# Substitutions in an antibody Fv against a J domain-containing protein

A methionine near the end of a helix lay at the centre of the site, between a histidine-bearing loop and the C-terminal tail of the target, a J domain-containing protein from Myxococcota. All structures and binding outcomes described here were computed by a predictive model rather than measured.

Target sequence: MSYREARELARLRHELRQRLLSSHGDGAQAVLARFRQAAEVHSSTSPELRGEYERWKLRFELLMNAPRPN

Starting Fv: VH: EVQLVESGGGLVQPGGSLRLSCAASGFTFSKYVMSWVRQAPGKGPEWVANISPSGDSTHYVDSVKGRFTISRDNAKNSLYLQMNSLRAEDTAVYYCARGMGKSVNLHYWGQGTLVTVSS VL: DIQMTQSPSSLSASVGDRVTVTCRASEFINYQLNWYQQKPGKAPKVLIYAAFLLKSGVPSRFSGSGSGTDFTLTISSLQPEDFATYYCQQFYFYPTTFGQGTKLEIK

Backbone model:
Amino acid sequence: MSYREARELARLRHELRQRLLSSHGDGAQAVLARFRQAAEVHSSTSPELRGEYERWKLRFELLMNAPRPN
Amino acid sequence: EVQLVESGGGLVQPGGSLRLSCAASGFTFSKYVMSWVRQAPGKGPEWVANISPSGDSTHYVDSVKGRFTISRDNAKNSLYLQMNSLRAEDTAVYYCARGMGKSVNLHYWGQGTLVTVSS
Amino acid sequence: DIQMTQSPSSLSASVGDRVTVTCRASEFINYQLNWYQQKPGKAPKVLIYAAFLLKSGVPSRFSGSGSGTDFTLTISSLQPEDFATYYCQQFYFYPTTFGQGTKLEIK
């Protein structure tokens, strides 16, 4: 993985933290998609990225699956 | 393979009672939120009730509160809906549905059981 | 309760067409929306959850988009087996309500 690619992953992680931990998932769709793509591109050299993607996706899924009482 | 099989539907008069069952297989039943959803003829689905994995938390649509009781028996992998004081508007196909883990999303549905409430 | 309004109520399209159906919530529901396909005599089947996540085993010609109050289901190239009624459902507030459906007919 190149230095540029590592910097992009760090930016995506920061954005995911902002979207999922601070903003209730607002704008998360595009960031999740970019992270998934990076994990697929690097699947042979950095297979741990798929697991990391699945953990971010699960956090988003949990945010989206808890209805509020009326 | 996830399977949900409803039973206990039938014809009942207004004011009557009926108990629906849903037999679950192919997954660890006690880990999932379970739901009942009904669909009146020619209409869209209507969520009726759900129950937490342990059975400690339940939610109902207002039109059935006080009349319907959702319950589960985790030892028997079974979900139940006790329906009392039935009305014509309760006529529907009743589906058992499962979420993903503690999720209330309806990812798996049974084939349904028909309840007809008519004089 | 949150009302879900689908449009159109019905449409006809040809095999190979790109089809778009919409769902509007009466209040903000974030991404807490599912899309379902239902064929006559069958239970609904989930296609899309969390507004844009494709359920495993669902063909990639199905996609979802939107957040807040306005949501879209798209079929990029309509197939004969896509004849069905499509429903949206919100999971933001109890009771978790469905739209009234969009019936898709194939010419």

Binder residues are marked HC (heavy chain) or LC (light chain) and numbered sequentially along each chain; unmarked residues belong to the target. Each mutant was compared with its parent, the best design up to that point.

## The helix around E61

Mutant 1 combined HC M100→K and HC S103→G in CDR-H3, where the methionine had grazed E61 and the serine had rested against N65. With both in place, the binder was predicted to outbind the parent, and both were retained. The lysine formed a salt bridge with E61, while the glycine scarcely reached N65 and some tail contacts lapsed. Charge pairing plausibly helped, although neither substitution was tested alone.

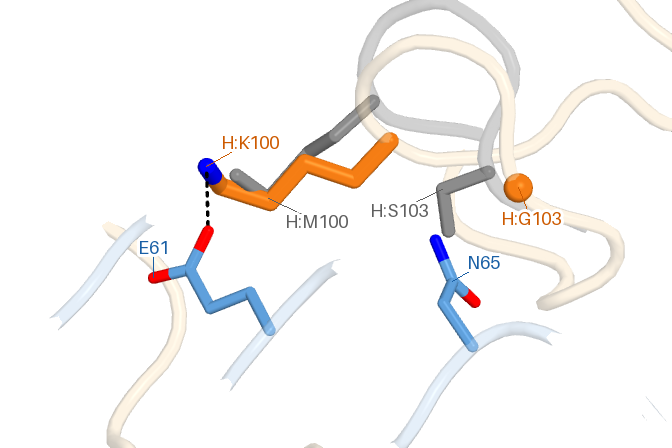
HC M100→K and HC S103→G, with old side chains in gray, new ones in orange, and target E61 and N65 in blue. Only one of the repeated predictions is pictured each time, with dashes for its possible hydrogen bonds; only those that persist from model to model count as bonds in the text.

Mutant 2 carried LC Y31→R and LC Y49→K. The first tyrosine had touched Q29, F60 and M64; the second, a framework residue, had hydrogen-bonded to E61. Introducing the pair greatly decreased predicted affinity, and it was discarded. The binder could not be placed reliably, leaving new contacts unknown. Flexible cations may have been poor replacements for broad aromatic surfaces.

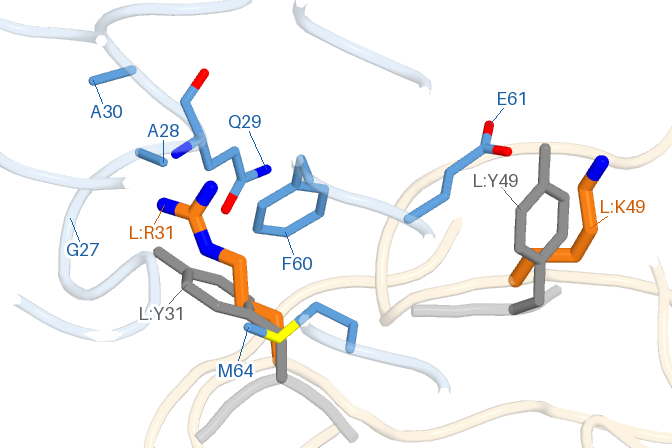
LC Y31→R and LC Y49→K, laid onto the parent's pose beside target Q29, F60, E61 and M64.

## The H24 loop, helix end and tail

In mutant 3, LC Y92→R replaced a CDR-L3 tyrosine that lay against R68 and shared a backbone hydrogen bond with it. For this variant, modelled binding deteriorated, so the parent stood. Both interactions survived, but two positive charges now sat close together, and LC A50 lost contact with M64. Uncompensated repulsion was a likely cause.

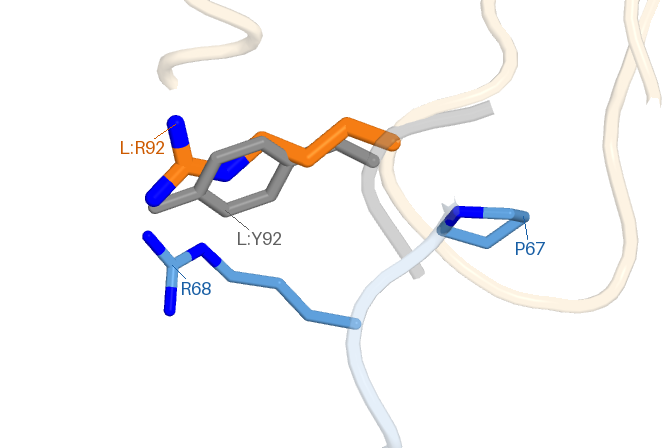
LC Y92→R beside target P67 and R68.

Mutant 4 modified CDR-L1 through LC F28→Y, at a phenylalanine without stable target contact. Computed affinity rose, and the mutant became the parent. The added hydroxyl offered a polar group to the loop, but the tyrosine only brushed D26, so contacts explained little of the gain.

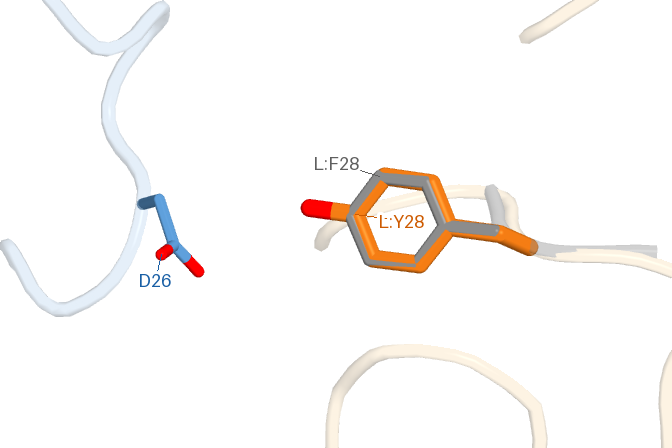
LC F28→Y near target D26.

Mutant 5 paired HC V104→P with LC N30→R. The valine had touched P67 and shared a backbone hydrogen bond with N65; the asparagine had bonded to the H24 backbone and touched M64. Together, the substitutions were predicted to be highly detrimental to binding and were dropped. Contact with P67 and M64 persisted, but both hydrogen bonds disappeared. Proline lacks an amide hydrogen and arginine is much longer than asparagine, so either could have been responsible.

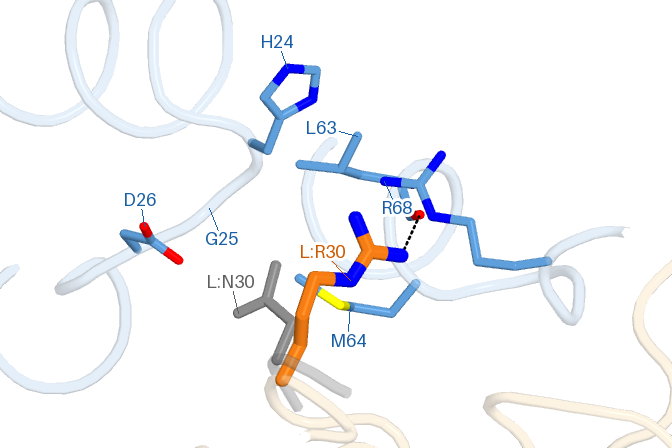
LC N30→R among target H24, D26 and M64.

Mutant 6 combined LC N30→Y, at the asparagine contacting H24 and M64, with LC Y92→R, at the tyrosine against R68. With these in place, the modelled binder appeared to outbind the parent, which it replaced. The new ring lay across H24, D26 and M64. LC R92 and LC Q32 hydrogen-bonded to H24, and LC Y28 to D26. Because the arginine alone had been unfavorable, LC Y30 probably drove the gain, perhaps partly by helping the arginine engage H24.

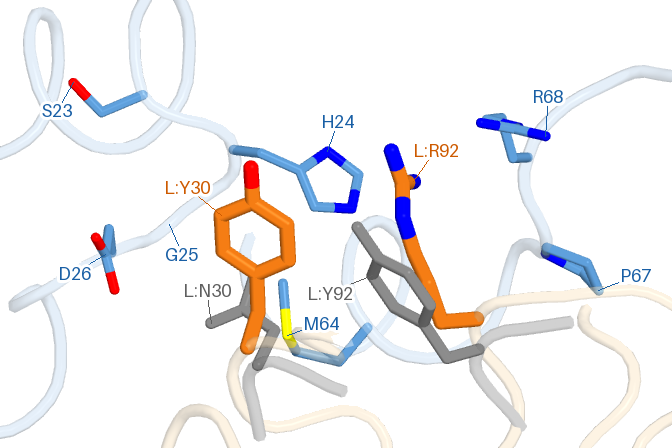
LC N30→Y and LC Y92→R with target H24, D26, M64 and R68.

Mutant 7 carried HC G103→L and LC F93→S; the glycine had hardly met N65, and the phenylalanine had leaned on R68. Introducing both increased predicted affinity, and they were carried forward. The leucine covered E61, L62 and N65, while R68 gained a hydrogen bond from the serine and a salt bridge with LC E27. LC Y94 and LC T96 recovered tail contacts, although hydrogen bonds to N65 and A66 were lost. Fuller helix coverage and more polar surroundings for R68 may both have contributed.

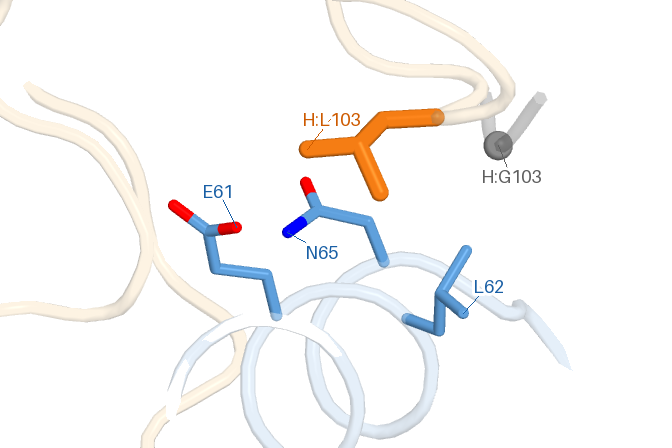
HC G103→L beside target E61, L62 and N65.

## The helical face at F60 and E61

In mutant 8, HC K100→S and LC T96→A replaced the lysine paired with E61 and a threonine touching P67. For this variant, binding was expected to deteriorate, and the parent was kept. Neither shorter side chain held a stable contact, and LC Y94 lost its backbone bond to R68. New hydrogen bonds to N65 and A66 apparently did not compensate.

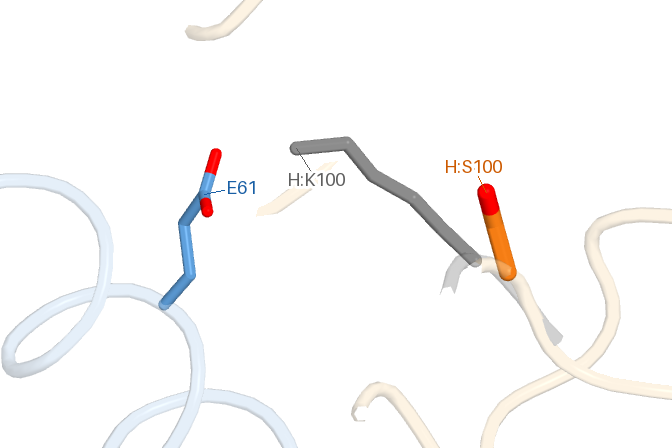
HC K100→S near target E61.

Mutant 9 was made through LC Y31→V and LC F52→I. Both rings had contacted Q29 and F60, and the tyrosine also D26 and M64. Computed affinity fell sharply, and the pair was rejected. No dependable model of the complex emerged. Smaller, β-branched side chains presumably could not cover this surface despite being hydrophobic, though their separate effects were unresolved.

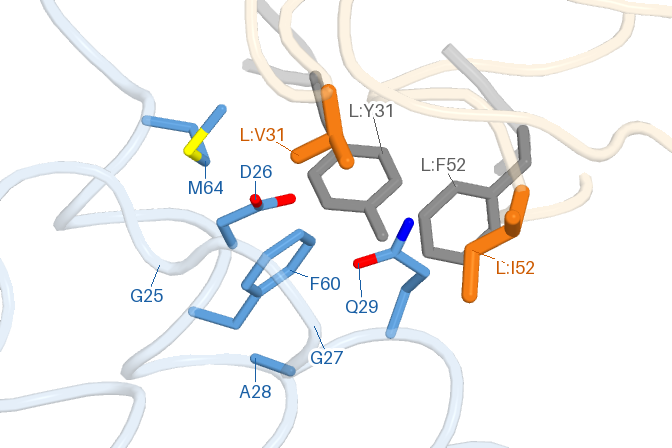
LC Y31→V and LC F52→I with target D26, Q29, F60 and M64.

In mutant 10, LC L53→W replaced a CDR-L2 leucine seated against K57, F60 and E61. The substitution was predicted to be strongly detrimental to binding and was not retained. Tryptophan kept those neighbours and also reached L32, so the contacts did not explain the loss. The indole may have been too bulky.

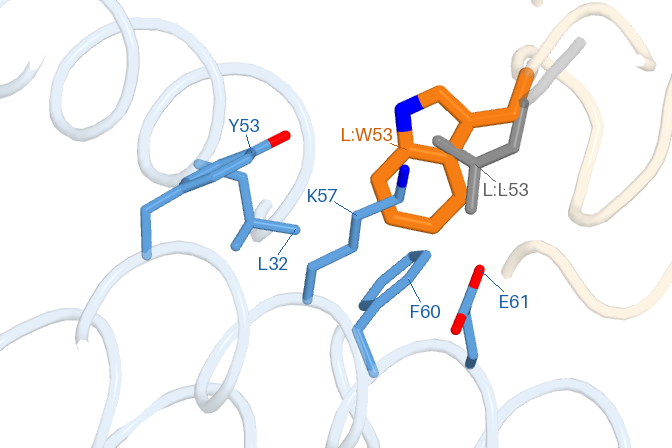
LC L53→W among target L32, K57, F60 and E61.

## The loop at H24 and D26

Mutant 11 combined LC Y28→H and LC Y30→F. The former tyrosine had hydrogen-bonded to D26, and the latter had covered H24, D26 and M64. With both in place, the binder roughly matched the parent in predicted affinity, and the parent stayed. The histidine made no lasting contact, whereas phenylalanine kept the same partners. This suggested that neither the D26 bond nor the hydroxyl of LC Y30 was essential.

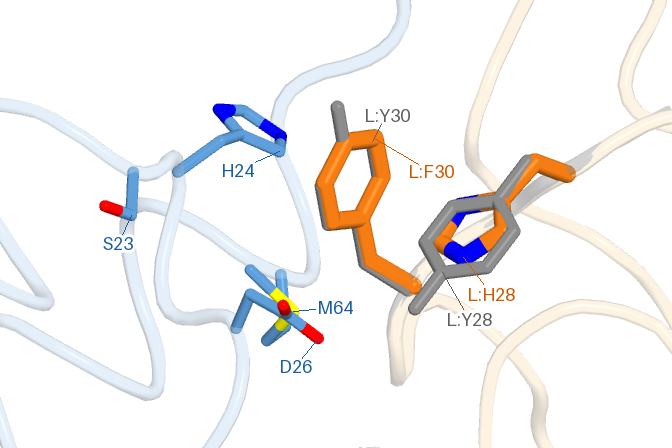
LC Y28→H and LC Y30→F beside target H24, D26 and M64.

In mutant 12, LC Y30→R alone replaced the ring spanning H24, D26 and M64. Introducing it markedly decreased computed affinity, and it was discarded. Arginine touched M64 and bonded to the backbones of H24 and L63, but no longer lay across the loop, and LC Q32 lost its bond to H24. A flat ring seemed to suit this position better than added hydrogen bonds.

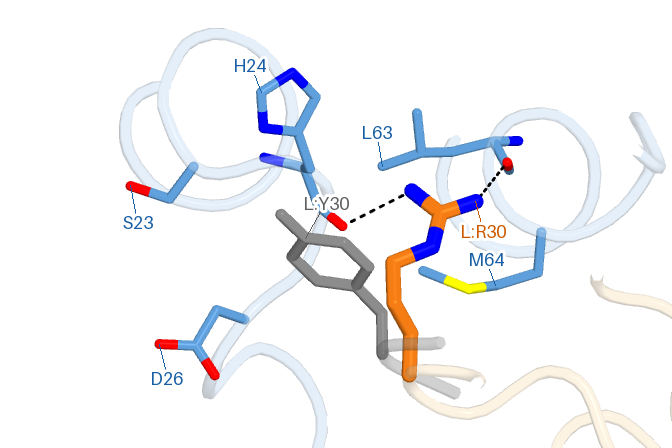
LC Y30→R with target H24, D26, L63 and M64.

## The segment from N65 to N70

Mutant 13 carried LC R92→L, at the arginine that hydrogen-bonded to H24 and lay alongside R68. For this variant, modelled binding weakened, and the arginine stayed. Leucine preserved the R68 contacts and removed the like charge, but the H24 bond vanished, as did that between LC S93 and R68. In this parent, those bonds probably outweighed the repulsion.

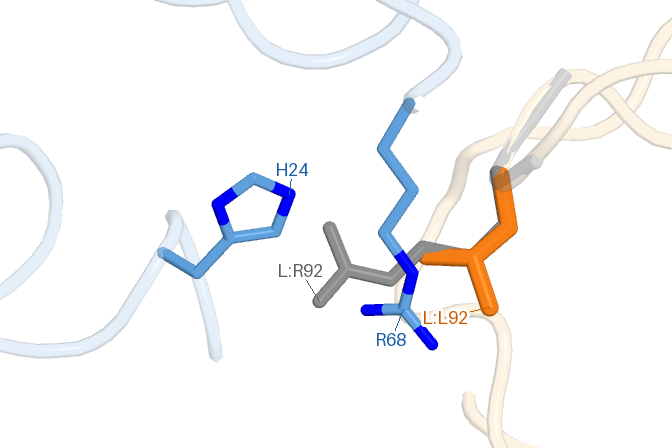
LC R92→L beside target H24 and R68.

Mutant 14 altered CDR-L3 through LC F91→Y and LC Y94→F. Both residues had touched P67, and the tyrosine's backbone had bonded to R68 and N70. Predicted affinity fell steeply, and neither change was kept. LC Y91 met M64 instead of P67, LC F94 retained only P67, and HC L103 lost E61 and L62. Exchanging the hydroxyls may have shifted the whole interface, but neither could be singled out.

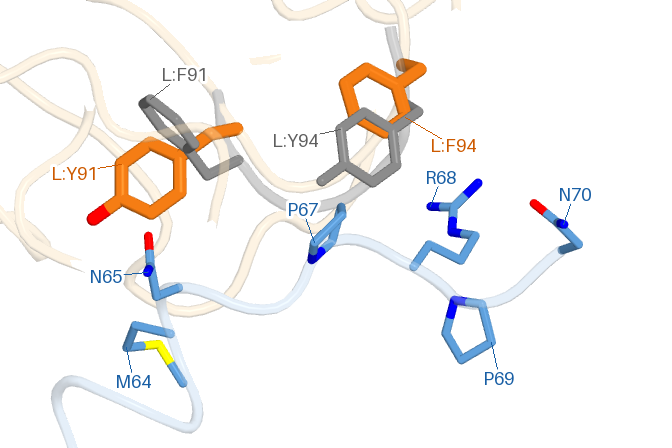
LC F91→Y and LC Y94→F with target M64, P67, R68 and N70.

In mutant 15, HC N105→S shortened an asparagine resting against N65. Applied to this binder, it was predicted to be about neutral for binding and was not adopted. Serine hydrogen-bonded to N65 through both backbone and side chain, and LC Y94 settled against N70. The new bonds may simply have offset lost packing.

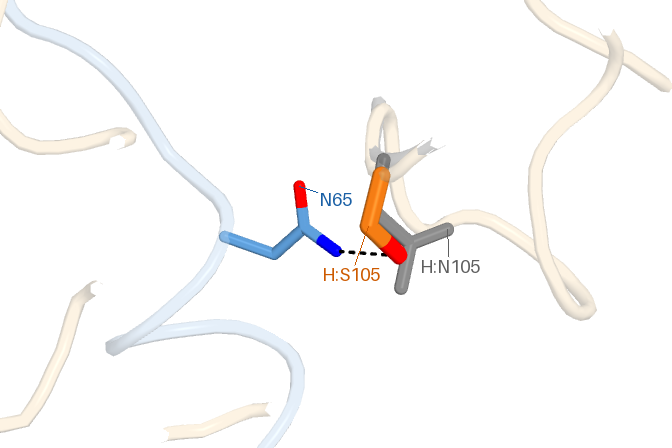
HC N105→S beside target N65.

## The whole interface

Mutant 7 was the best design overall, with a confidently modelled interface and far better predicted binding than the starting Fv. It carried HC M100→K, HC S103→L, LC F28→Y, LC N30→Y, LC Y92→R and LC F93→S.

Final Fv: VH: EVQLVESGGGLVQPGGSLRLSCAASGFTFSKYVMSWVRQAPGKGPEWVANISPSGDSTHYVDSVKGRFTISRDNAKNSLYLQMNSLRAEDTAVYYCARGKGKLVNLHYWGQGTLVTVSS VL: DIQMTQSPSSLSASVGDRVTVTCRASEYIYYQLNWYQQKPGKAPKVLIYAAFLLKSGVPSRFSGSGSGTDFTLTISSLQPEDFATYYCQQFRSYPTTFGQGTKLEIK

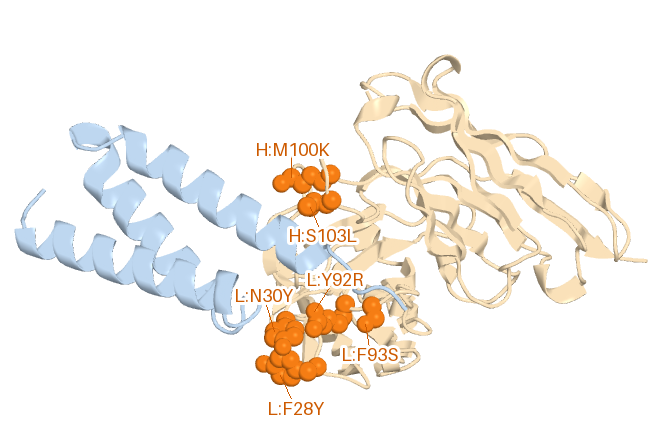
The final complex, with the target in pale blue, the binder in pale orange, and side chains differing from the start as orange spheres.

The predictions favored an aromatic ring at LC 30 across H24, D26 and M64, and leucine rather than tryptophan at LC 53. Tyrosine outperformed phenylalanine at LC 28, while arginine at LC 92 was favored only where it also engaged H24.

Paired substitutions supported, less directly, aromatics at LC 31, 49 and 52 over the helix, lysine at HC 100 opposite E61, and leucine at HC 103. Along the tail, they favored serine at LC 93 for R68, with LC F91, LC Y94 and LC T96 preserved around P67. HC 105 accepted either asparagine or serine. The predictions argued against arginine at LC 30 and, less certainly, against proline at HC 104 or removing the rings that covered F60.